User: Which surface does this nanobody cover on its target, a Kineococcus enzyme related to lactoylglutathione lyase?

Target: MPRVNAVTFLVRTGDGPDAVAWYSRLLGRGPDVSPLADLHEWELVPGAWLQVATGAAGVTPSSFRVRFGVADLTAAITAARDLGVAVKDPEVLPGTVAWTDLSDPWGNPLGLFQELAGSS

Starting nanobody: QVQLQESGGGLVQAGGSLRLSCAASGITSSIVYMAWYRQTPGKQRERIAIIDNKGNIKYVDSVKGRFTISRDDAKNTMYLQMNSLIPEDTAVYYCNLGAFDDGTRSFFWGRGTQVTVSS

This is the structural model for those sequences.
Amino acid sequence: MPRVNAVTFLVRTGDGPDAVAWYSRLLGRGPDVSPLADLHEWELVPGAWLQVATGAAGVTPSSFRVRFGVADLTAAITAARDLGVAVKDPEVLPGTVAWTDLSDPWGNPLGLFQELAGSS
Amino acid sequence: QVQLQESGGGLVQAGGSLRLSCAASGITSSIVYMAWYRQTPGKQRERIAIIDNKGNIKYVDSVKGRFTISRDDAKNTMYLQMNSLIPEDTAVYYCNLGAFDDGTRSFFWGRGTQVTVSS
Repeated sequence: MPRVNAVTFLVRTGDGPDAVAWYSRLLGRGPDVSPLADLHEWELVPGAWLQVATGAAGVTPSSFRVRFGVADLTAAITAARDLGVAVKDPEVLPGTVAWTDLSDPWGNPLGLFQELAGSS
Repeated sequence: QVQLQESGGGLVQAGGSLRLSCAASGITSSIVYMAWYRQTPGKQRERIAIIDNKGNIKYVDSVKGRFTISRDDAKNTMYLQMNSLIPEDTAVYYCNLGAFDDGTRSFFWGRGTQVTVSS
């Protein structure tokens, strides 16, 4: 197999709130590209893409969790709570990482984390 | 079989301009986006401009108002017009193309072209 040069993570969404608007508020920006009318994509970091497929009649949540690494976990938790998502206070491994998990409105598992490496 | 070839890099004085080109060959019909990235030694590669298949354009703040991405669909060529260059723009610039064909997402990179801005 050739060297992997990119990864994508697909979440499926359906009835309920506007998925593009929901993910745009969570991520702080709109999609970078929309290859199809019902497929919208954000490049999270170079070579790593979140794909949001919209309009599914029935949604089975993804079997794996996508966690977003952020510089300011407190701000990210506030943004998720402003979307009406139940988000617990973060768990902390001192000197290493803080994190919390959440789900989108369609049950897809997501998470937020902040590296604490030598923050000190 | 998609190949990307950058050209137009080089040495330029601060305040000057360069125009980068990225010629794509072996293209099928399903380009999703074309983009420019840059990388300085010791830093992560950064996407600085992207144009999608509907003509929507996004820039990072550090280049807004100075750089312009454009595309010539007849030639399968993307451009980056770089004006008001500053030494901090010194980097290797990479062309990138995302494609979607027959349910498959594909990503292609050029080899990069050096841009050096002297003070």

Expert: It covers a patch of strands and loops where acidic side chains lie beside hydrophobic ones. The structures and outcomes described here all come from computation, with nothing measured experimentally. Numbering is sequential along each chain and follows no antibody scheme.

The nanobody's Arg47 forms salt bridges with target Asp32 and Glu43, its Tyr37 hydrogen-bonds to Glu43, and its Arg105 pairs with target Glu41. Its CDR1 lies against target Val33, Pro35 and Trp49. In CDR3, Phe100 rests on target Pro35, Leu36 and Leu39, and Phe107 on target Ala6, Thr8 and Trp49.

User: What does I50Y do in the nanobody's CDR2?

Expert: Predicted affinity decreases sharply. Ile50 only grazes target Val33 and Trp49, and with tyrosine the model cannot place the nanobody reliably. There may be too little room for a ring.

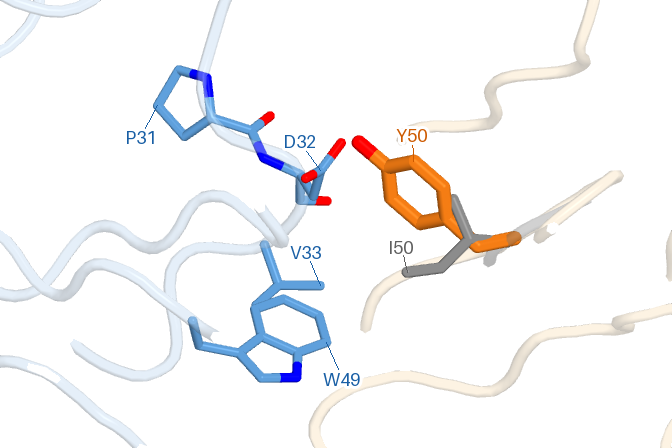
I50Y is overlaid on the earlier pose, with the old side chain gray, the new one orange, and target Pro31, Asp32, Val33 and Trp49 blue. Here and below, any dashes link polar atoms that lie close in one sampled model; the text goes by what most predictions agree on, which may be fewer bonds.

User: And K58F, also in CDR2?

Expert: It is predicted to diminish binding. Lys58 donates a hydrogen bond to the backbone of target Pro31. Phenylalanine cannot do that and merely brushes target Asp32, apparently a poor exchange.

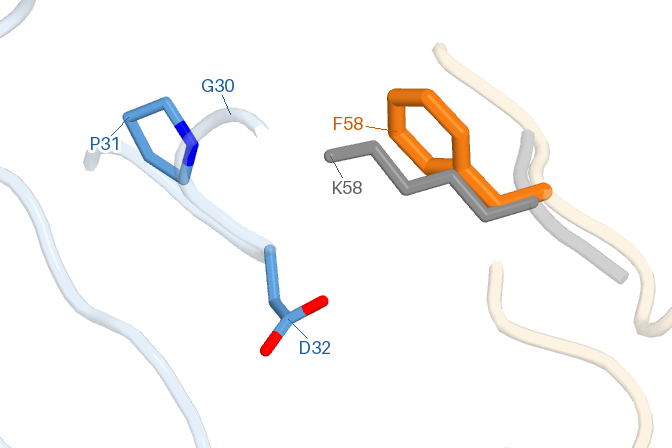
K58F is shown with target Gly30, Pro31 and Asp32.

User: How does R105S fare in CDR3?

Expert: This variant is far less likely to bind, by the model. Serine is too short and lacks the charge to replace arginine's salt bridge with target Glu41, which may be why no dependable complex emerges.

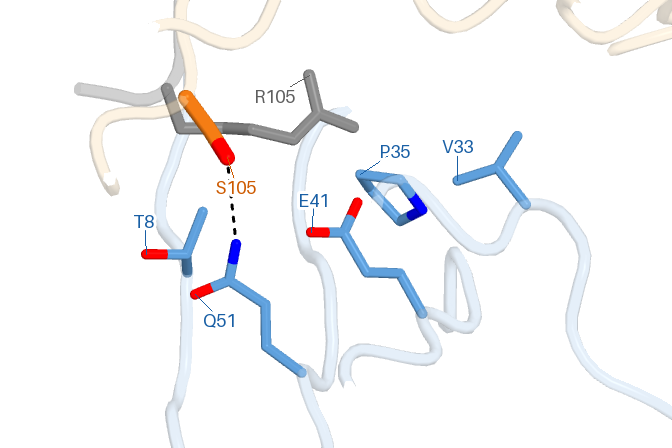
R105S appears near target Thr8, Glu41 and Gln51.

User: What about R105P?

Expert: Proline is predicted to be very harmful. It also removes the charge facing target Glu41, and its ring may distort the loop, though the pose is too uncertain to tell.

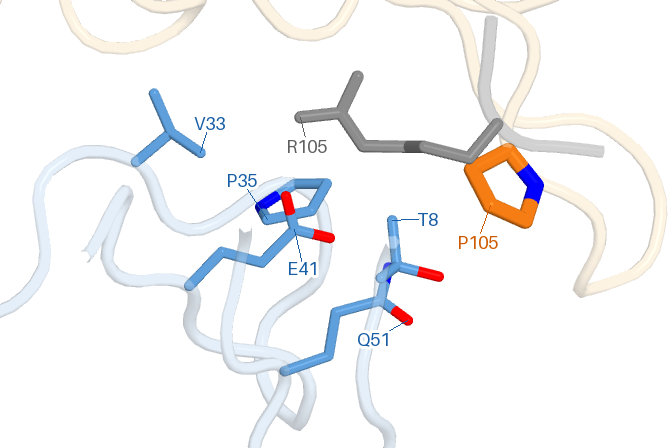
R105P is drawn with target Thr8, Glu41 and Gln51.

User: What happens with K58Y?

Expert: Predicted affinity decreases. The lysine that bonds to the backbone of target Pro31 is gone, and the variant has no clear placement. Alongside the phenylalanine result, this suggests that a flexible amine suits this spot beside target Asp32 better than a ring.

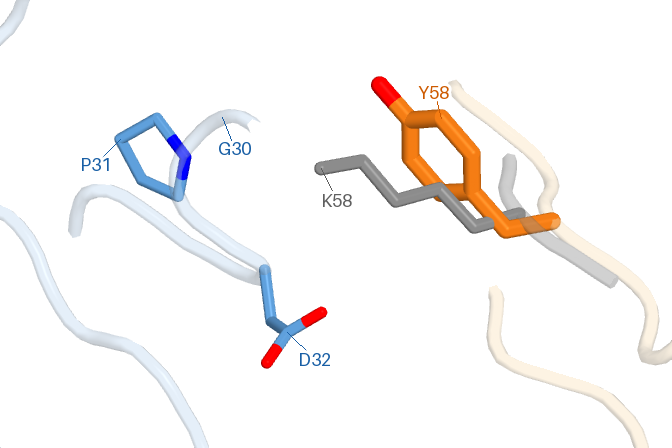
K58Y is shown beside target Gly30, Pro31 and Asp32.

User: In CDR1, what does V32F do?

Expert: It is predicted to be harmless, with no real gain. Valine touches target Val33 and Pro35, whereas phenylalanine finds no lasting partner. Elsewhere, binder Ile31 and Ile50 settle against target Pro35 and Val33, respectively, while binder Tyr37 leaves target Pro46 and binder Phe107 loses its backbone hydrogen bond to target Asn5. These shifts may cancel out, and the substitution is not kept.

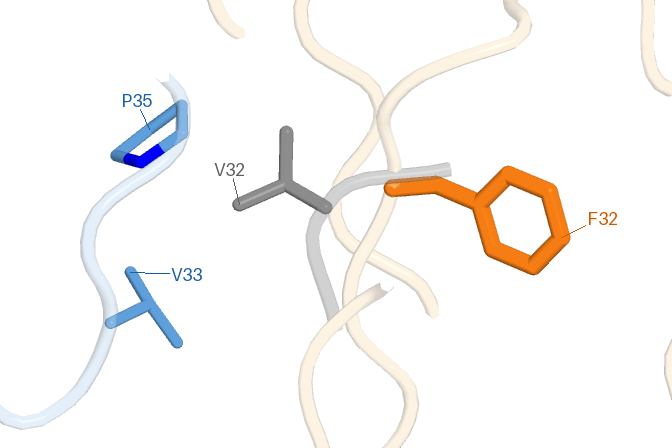
V32F appears with target Val33 and Pro35.

User: And D52W in CDR2?

Expert: By the model, binding becomes much less likely. The small aspartate fits against target Val33, while the tryptophan variant has no trustworthy pose. Crowding by the bulky indole is a plausible cause.

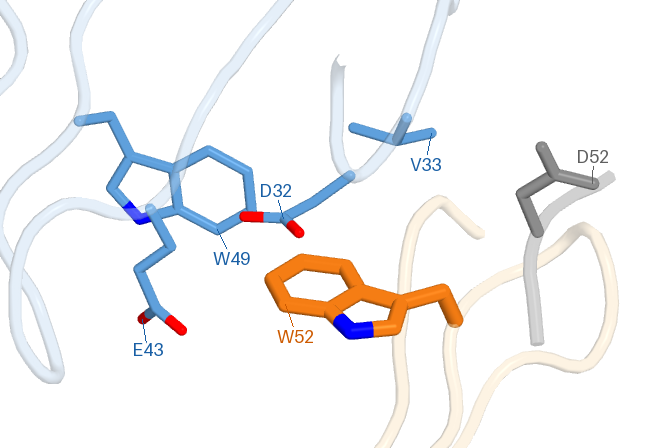
D52W is drawn among target Asp32, Val33, Glu43 and Trp49.

User: What does F107L do in CDR3?

Expert: It is predicted to diminish binding greatly. Phe107 lies against target Ala6, Thr8 and Trp49, with its backbone bonded to target Asn5. Leucine yields no convincing complex, suggesting that a smaller, branched hydrophobic group cannot replace the flat ring.

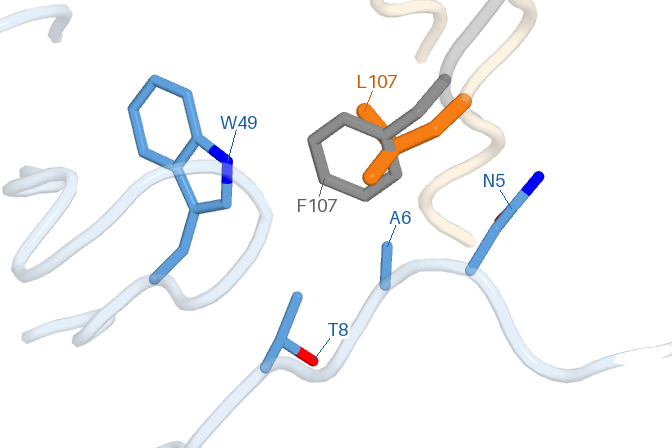
F107L is shown with target Asn5, Ala6, Thr8 and Trp49.

User: How about V32I?

Expert: Predicted affinity is essentially unchanged. Isoleucine retains valine's contact with target Pro35 but loses the one with Val33. The position seems tolerant of different hydrophobic side chains, and valine stays.

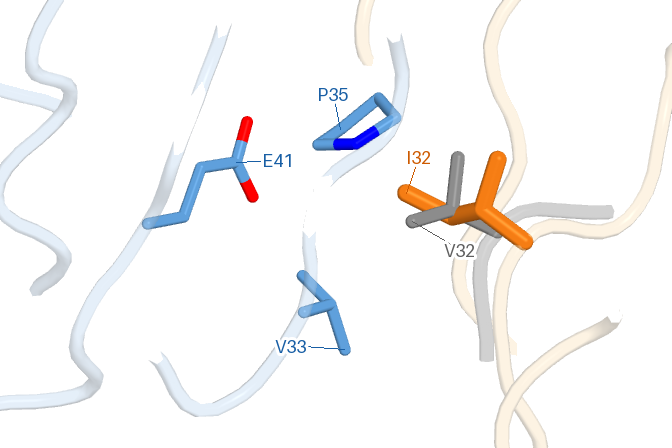
V32I appears beside target Val33, Pro35 and Glu41.

User: And R105I?

Expert: Predicted affinity decreases steeply. Isoleucine offers only hydrocarbon where arginine pairs with target Glu41, probably leaving that carboxylate without a partner, and the nanobody's placement becomes uncertain. The starting nanobody remains the best design so far.

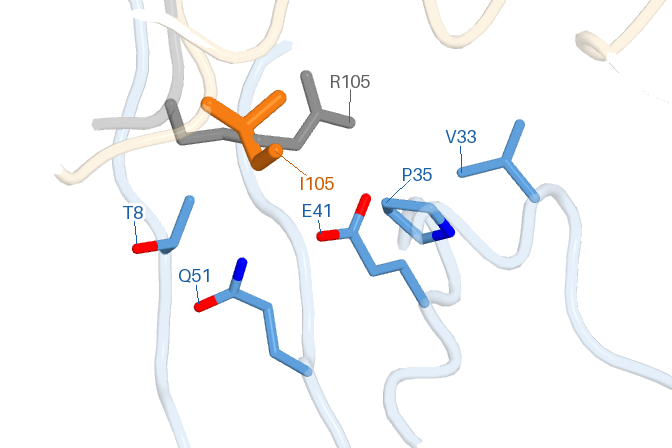
R105I is overlaid on the earlier pose near target Thr8, Glu41 and Gln51.

User: What does Y33S do in CDR1?

Expert: It is predicted to boost binding, and this variant becomes the best design so far. Tyr33 touches target Val33 and Trp49, while serine keeps only Val33. Binder Lys58 also trades its hydrogen bond to target Pro31 for packing against target Asp32. A smaller residue may let the nanobody seat differently, but the contacts alone do not explain the gain.

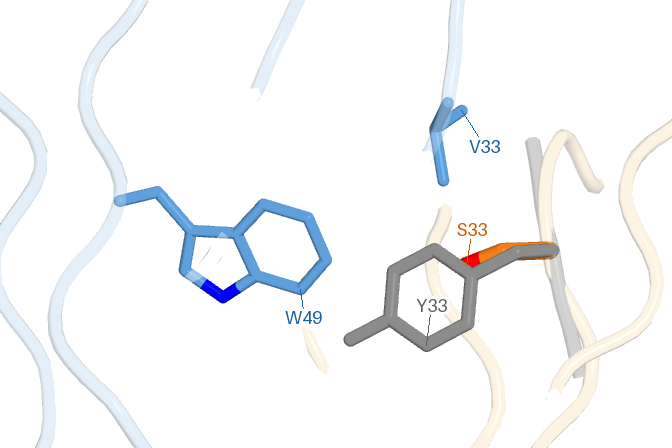
Y33S is shown with target Val33 and Trp49.

User: With Ser33 carried forward, what does N53L do in CDR2?

Expert: The substitution is predicted to be harmful. Asn53 skims target Ser34 and Pro35, and leucine skims only Pro35. A polar residue may suit this edge better, although such faint contacts explain little.

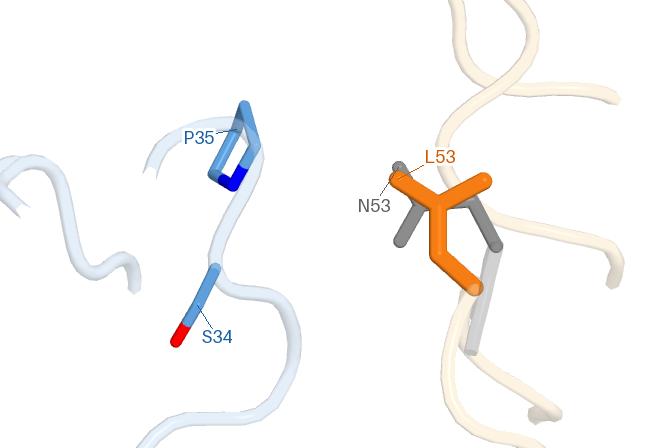
N53L is drawn beside target Ser34 and Pro35.

User: What about F107Y?

Expert: The variant is far less likely to bind than the best design so far, by the model. Tyrosine adds just a hydroxyl to the ring that meets target Ala6, Thr8 and Trp49, yet no reliable pose remains. That polar tip may clash or be costly to bury.

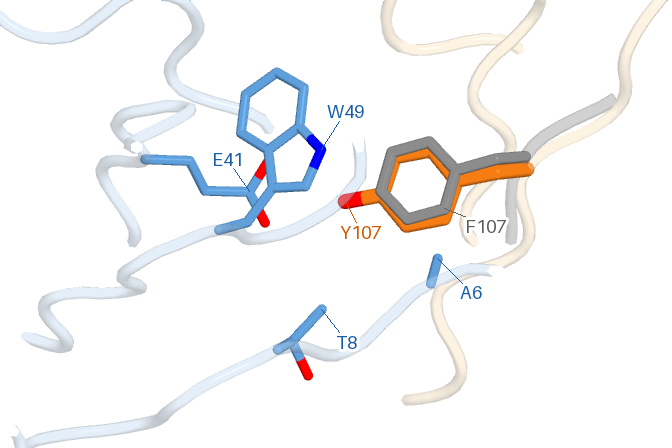
F107Y appears with target Ala6, Thr8, Glu41 and Trp49.

User: And F107L, now that the binder has Ser33?

Expert: Predicted affinity again decreases sharply. The ring against target Ala6, Thr8 and Trp49 is lost, and the model settles on no clear arrangement. The apparent need for an aromatic face holds with either residue at binder position 33.

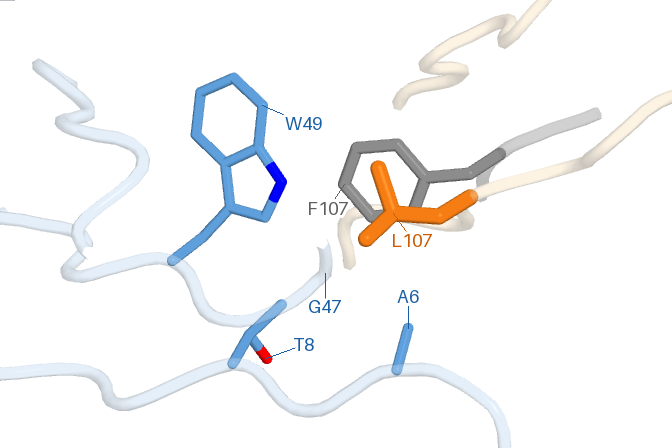
F107L is shown among target Ala6, Thr8, Gly47 and Trp49.

User: How does F107K fare?

Expert: Lysine is predicted to be very harmful. It brings a charge and a thin, flexible chain to the largely nonpolar site that phenylalanine fills beside target Trp49. That mismatch could explain why the complex is poorly defined.

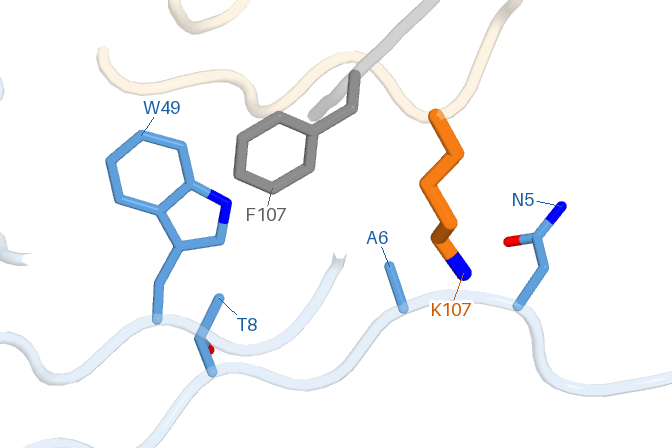
F107K is overlaid on the earlier pose with target Asn5, Ala6, Thr8 and Trp49.

User: What does R105H do?

Expert: It is predicted to diminish binding severely. In the best design so far, Arg105 both lies along target Glu41 and forms a salt bridge with it. Histidine is shorter and mostly uncharged at neutral pH, so it probably cannot fill that role, and no credible pose results.

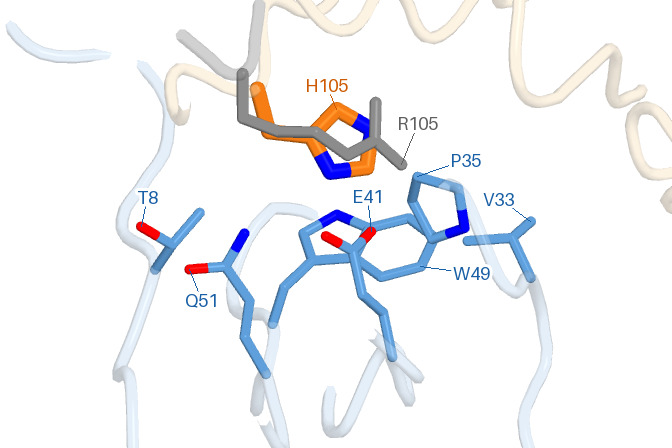
R105H is drawn with target Thr8, Glu41, Trp49 and Gln51.

User: And R105N?

Expert: Predicted affinity decreases, though less than with histidine. Asparagine hydrogen-bonds to target Glu41 and Gln51 and touches Thr8, which may partly make up for the missing salt bridge. However, binder Val32 and Ser33 lose contact with target Val33, and binder Lys58 with target Asp32.

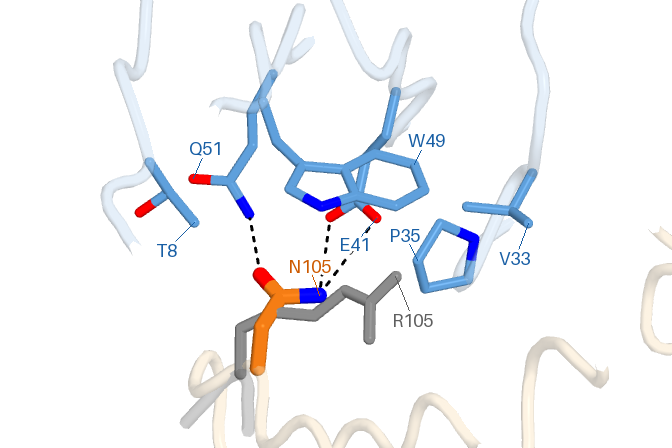
R105N appears among target Thr8, Val33, Glu41 and Gln51.

User: What happens with R105W?

Expert: Binding is much less likely, by the model. Arginine's pairing with target Glu41 is lost, and the nanobody cannot be positioned with confidence. Bulk seems to be no substitute for positive charge.

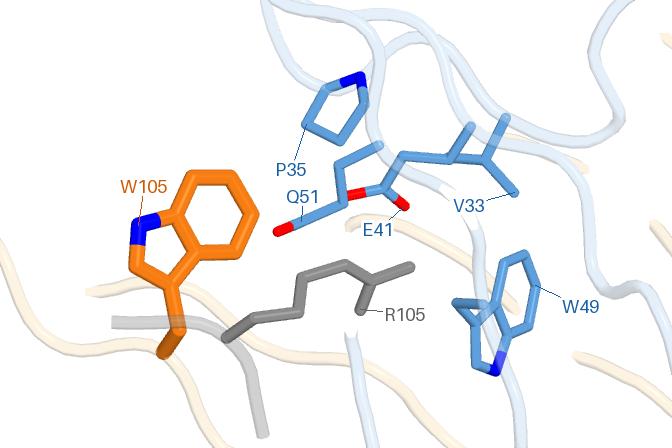
R105W is overlaid on the earlier pose near target Glu41, Trp49 and Gln51.

User: How about F107W?

Expert: Predicted affinity increases, making this the best design so far. Tryptophan meets target Ala6, Thr8 and Trp49, just as phenylalanine does. Its broader ring system may cover them more fully, without tyrosine's projecting hydroxyl.

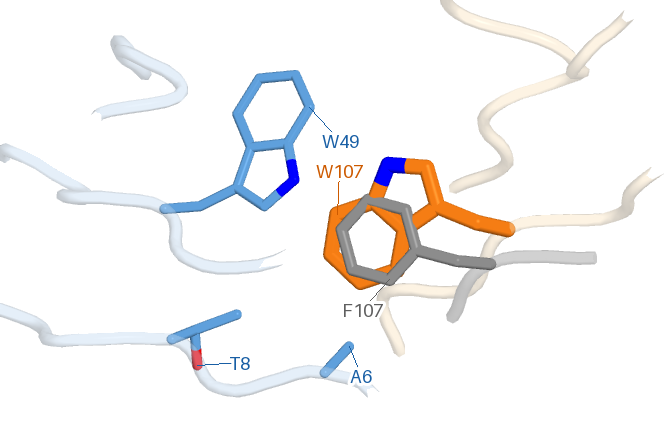
F107W is shown with target Ala6, Thr8 and Trp49.

User: Which design is best overall?

Expert: The nanobody carrying Y33S and F107W. Its predicted affinity is far above that of the start, and its modelled interface is of moderate confidence.

Final nanobody: QVQLQESGGGLVQAGGSLRLSCAASGITSSIVSMAWYRQTPGKQRERIAIIDNKGNIKYVDSVKGRFTISRDDAKNTMYLQMNSLIPEDTAVYYCNLGAFDDGTRSWFWGRGTQVTVSS

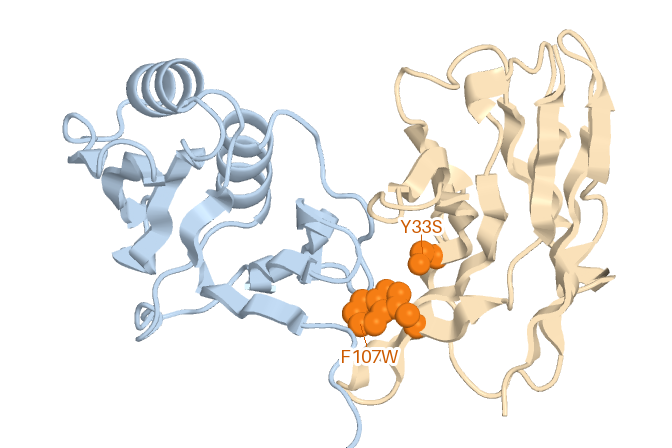
The whole final complex shows the target in pale blue and the binder in pale orange, with the side chains changed by Y33S and F107W as orange spheres.

User: So what does this target want from a binder?

Expert: The predictions favor positive charge facing its acidic residues and aromatic rings on its hydrophobic patches. At binder position 105 they favor arginine, which reaches target Glu41 and outperforms every replacement tried. At 107 they favor a broad aromatic face against target Ala6, Thr8 and Trp49, with tryptophan ahead of phenylalanine and leucine, lysine and tyrosine far behind.

Binder Arg47 and Tyr37 at the target's Asp32 and Glu43 patch, and binder Phe100 on target Pro35, Leu36 and Leu39, also support the modelled interface, although no variant tests them.

Around these, the predictions prefer serine to tyrosine at binder position 33 and lysine to the rings tried at 58, while 32 accepts valine, isoleucine or phenylalanine. They argue against leucine at 53, and strongly against tyrosine at 50 or tryptophan at 52, where space beside target Val33 appears limited.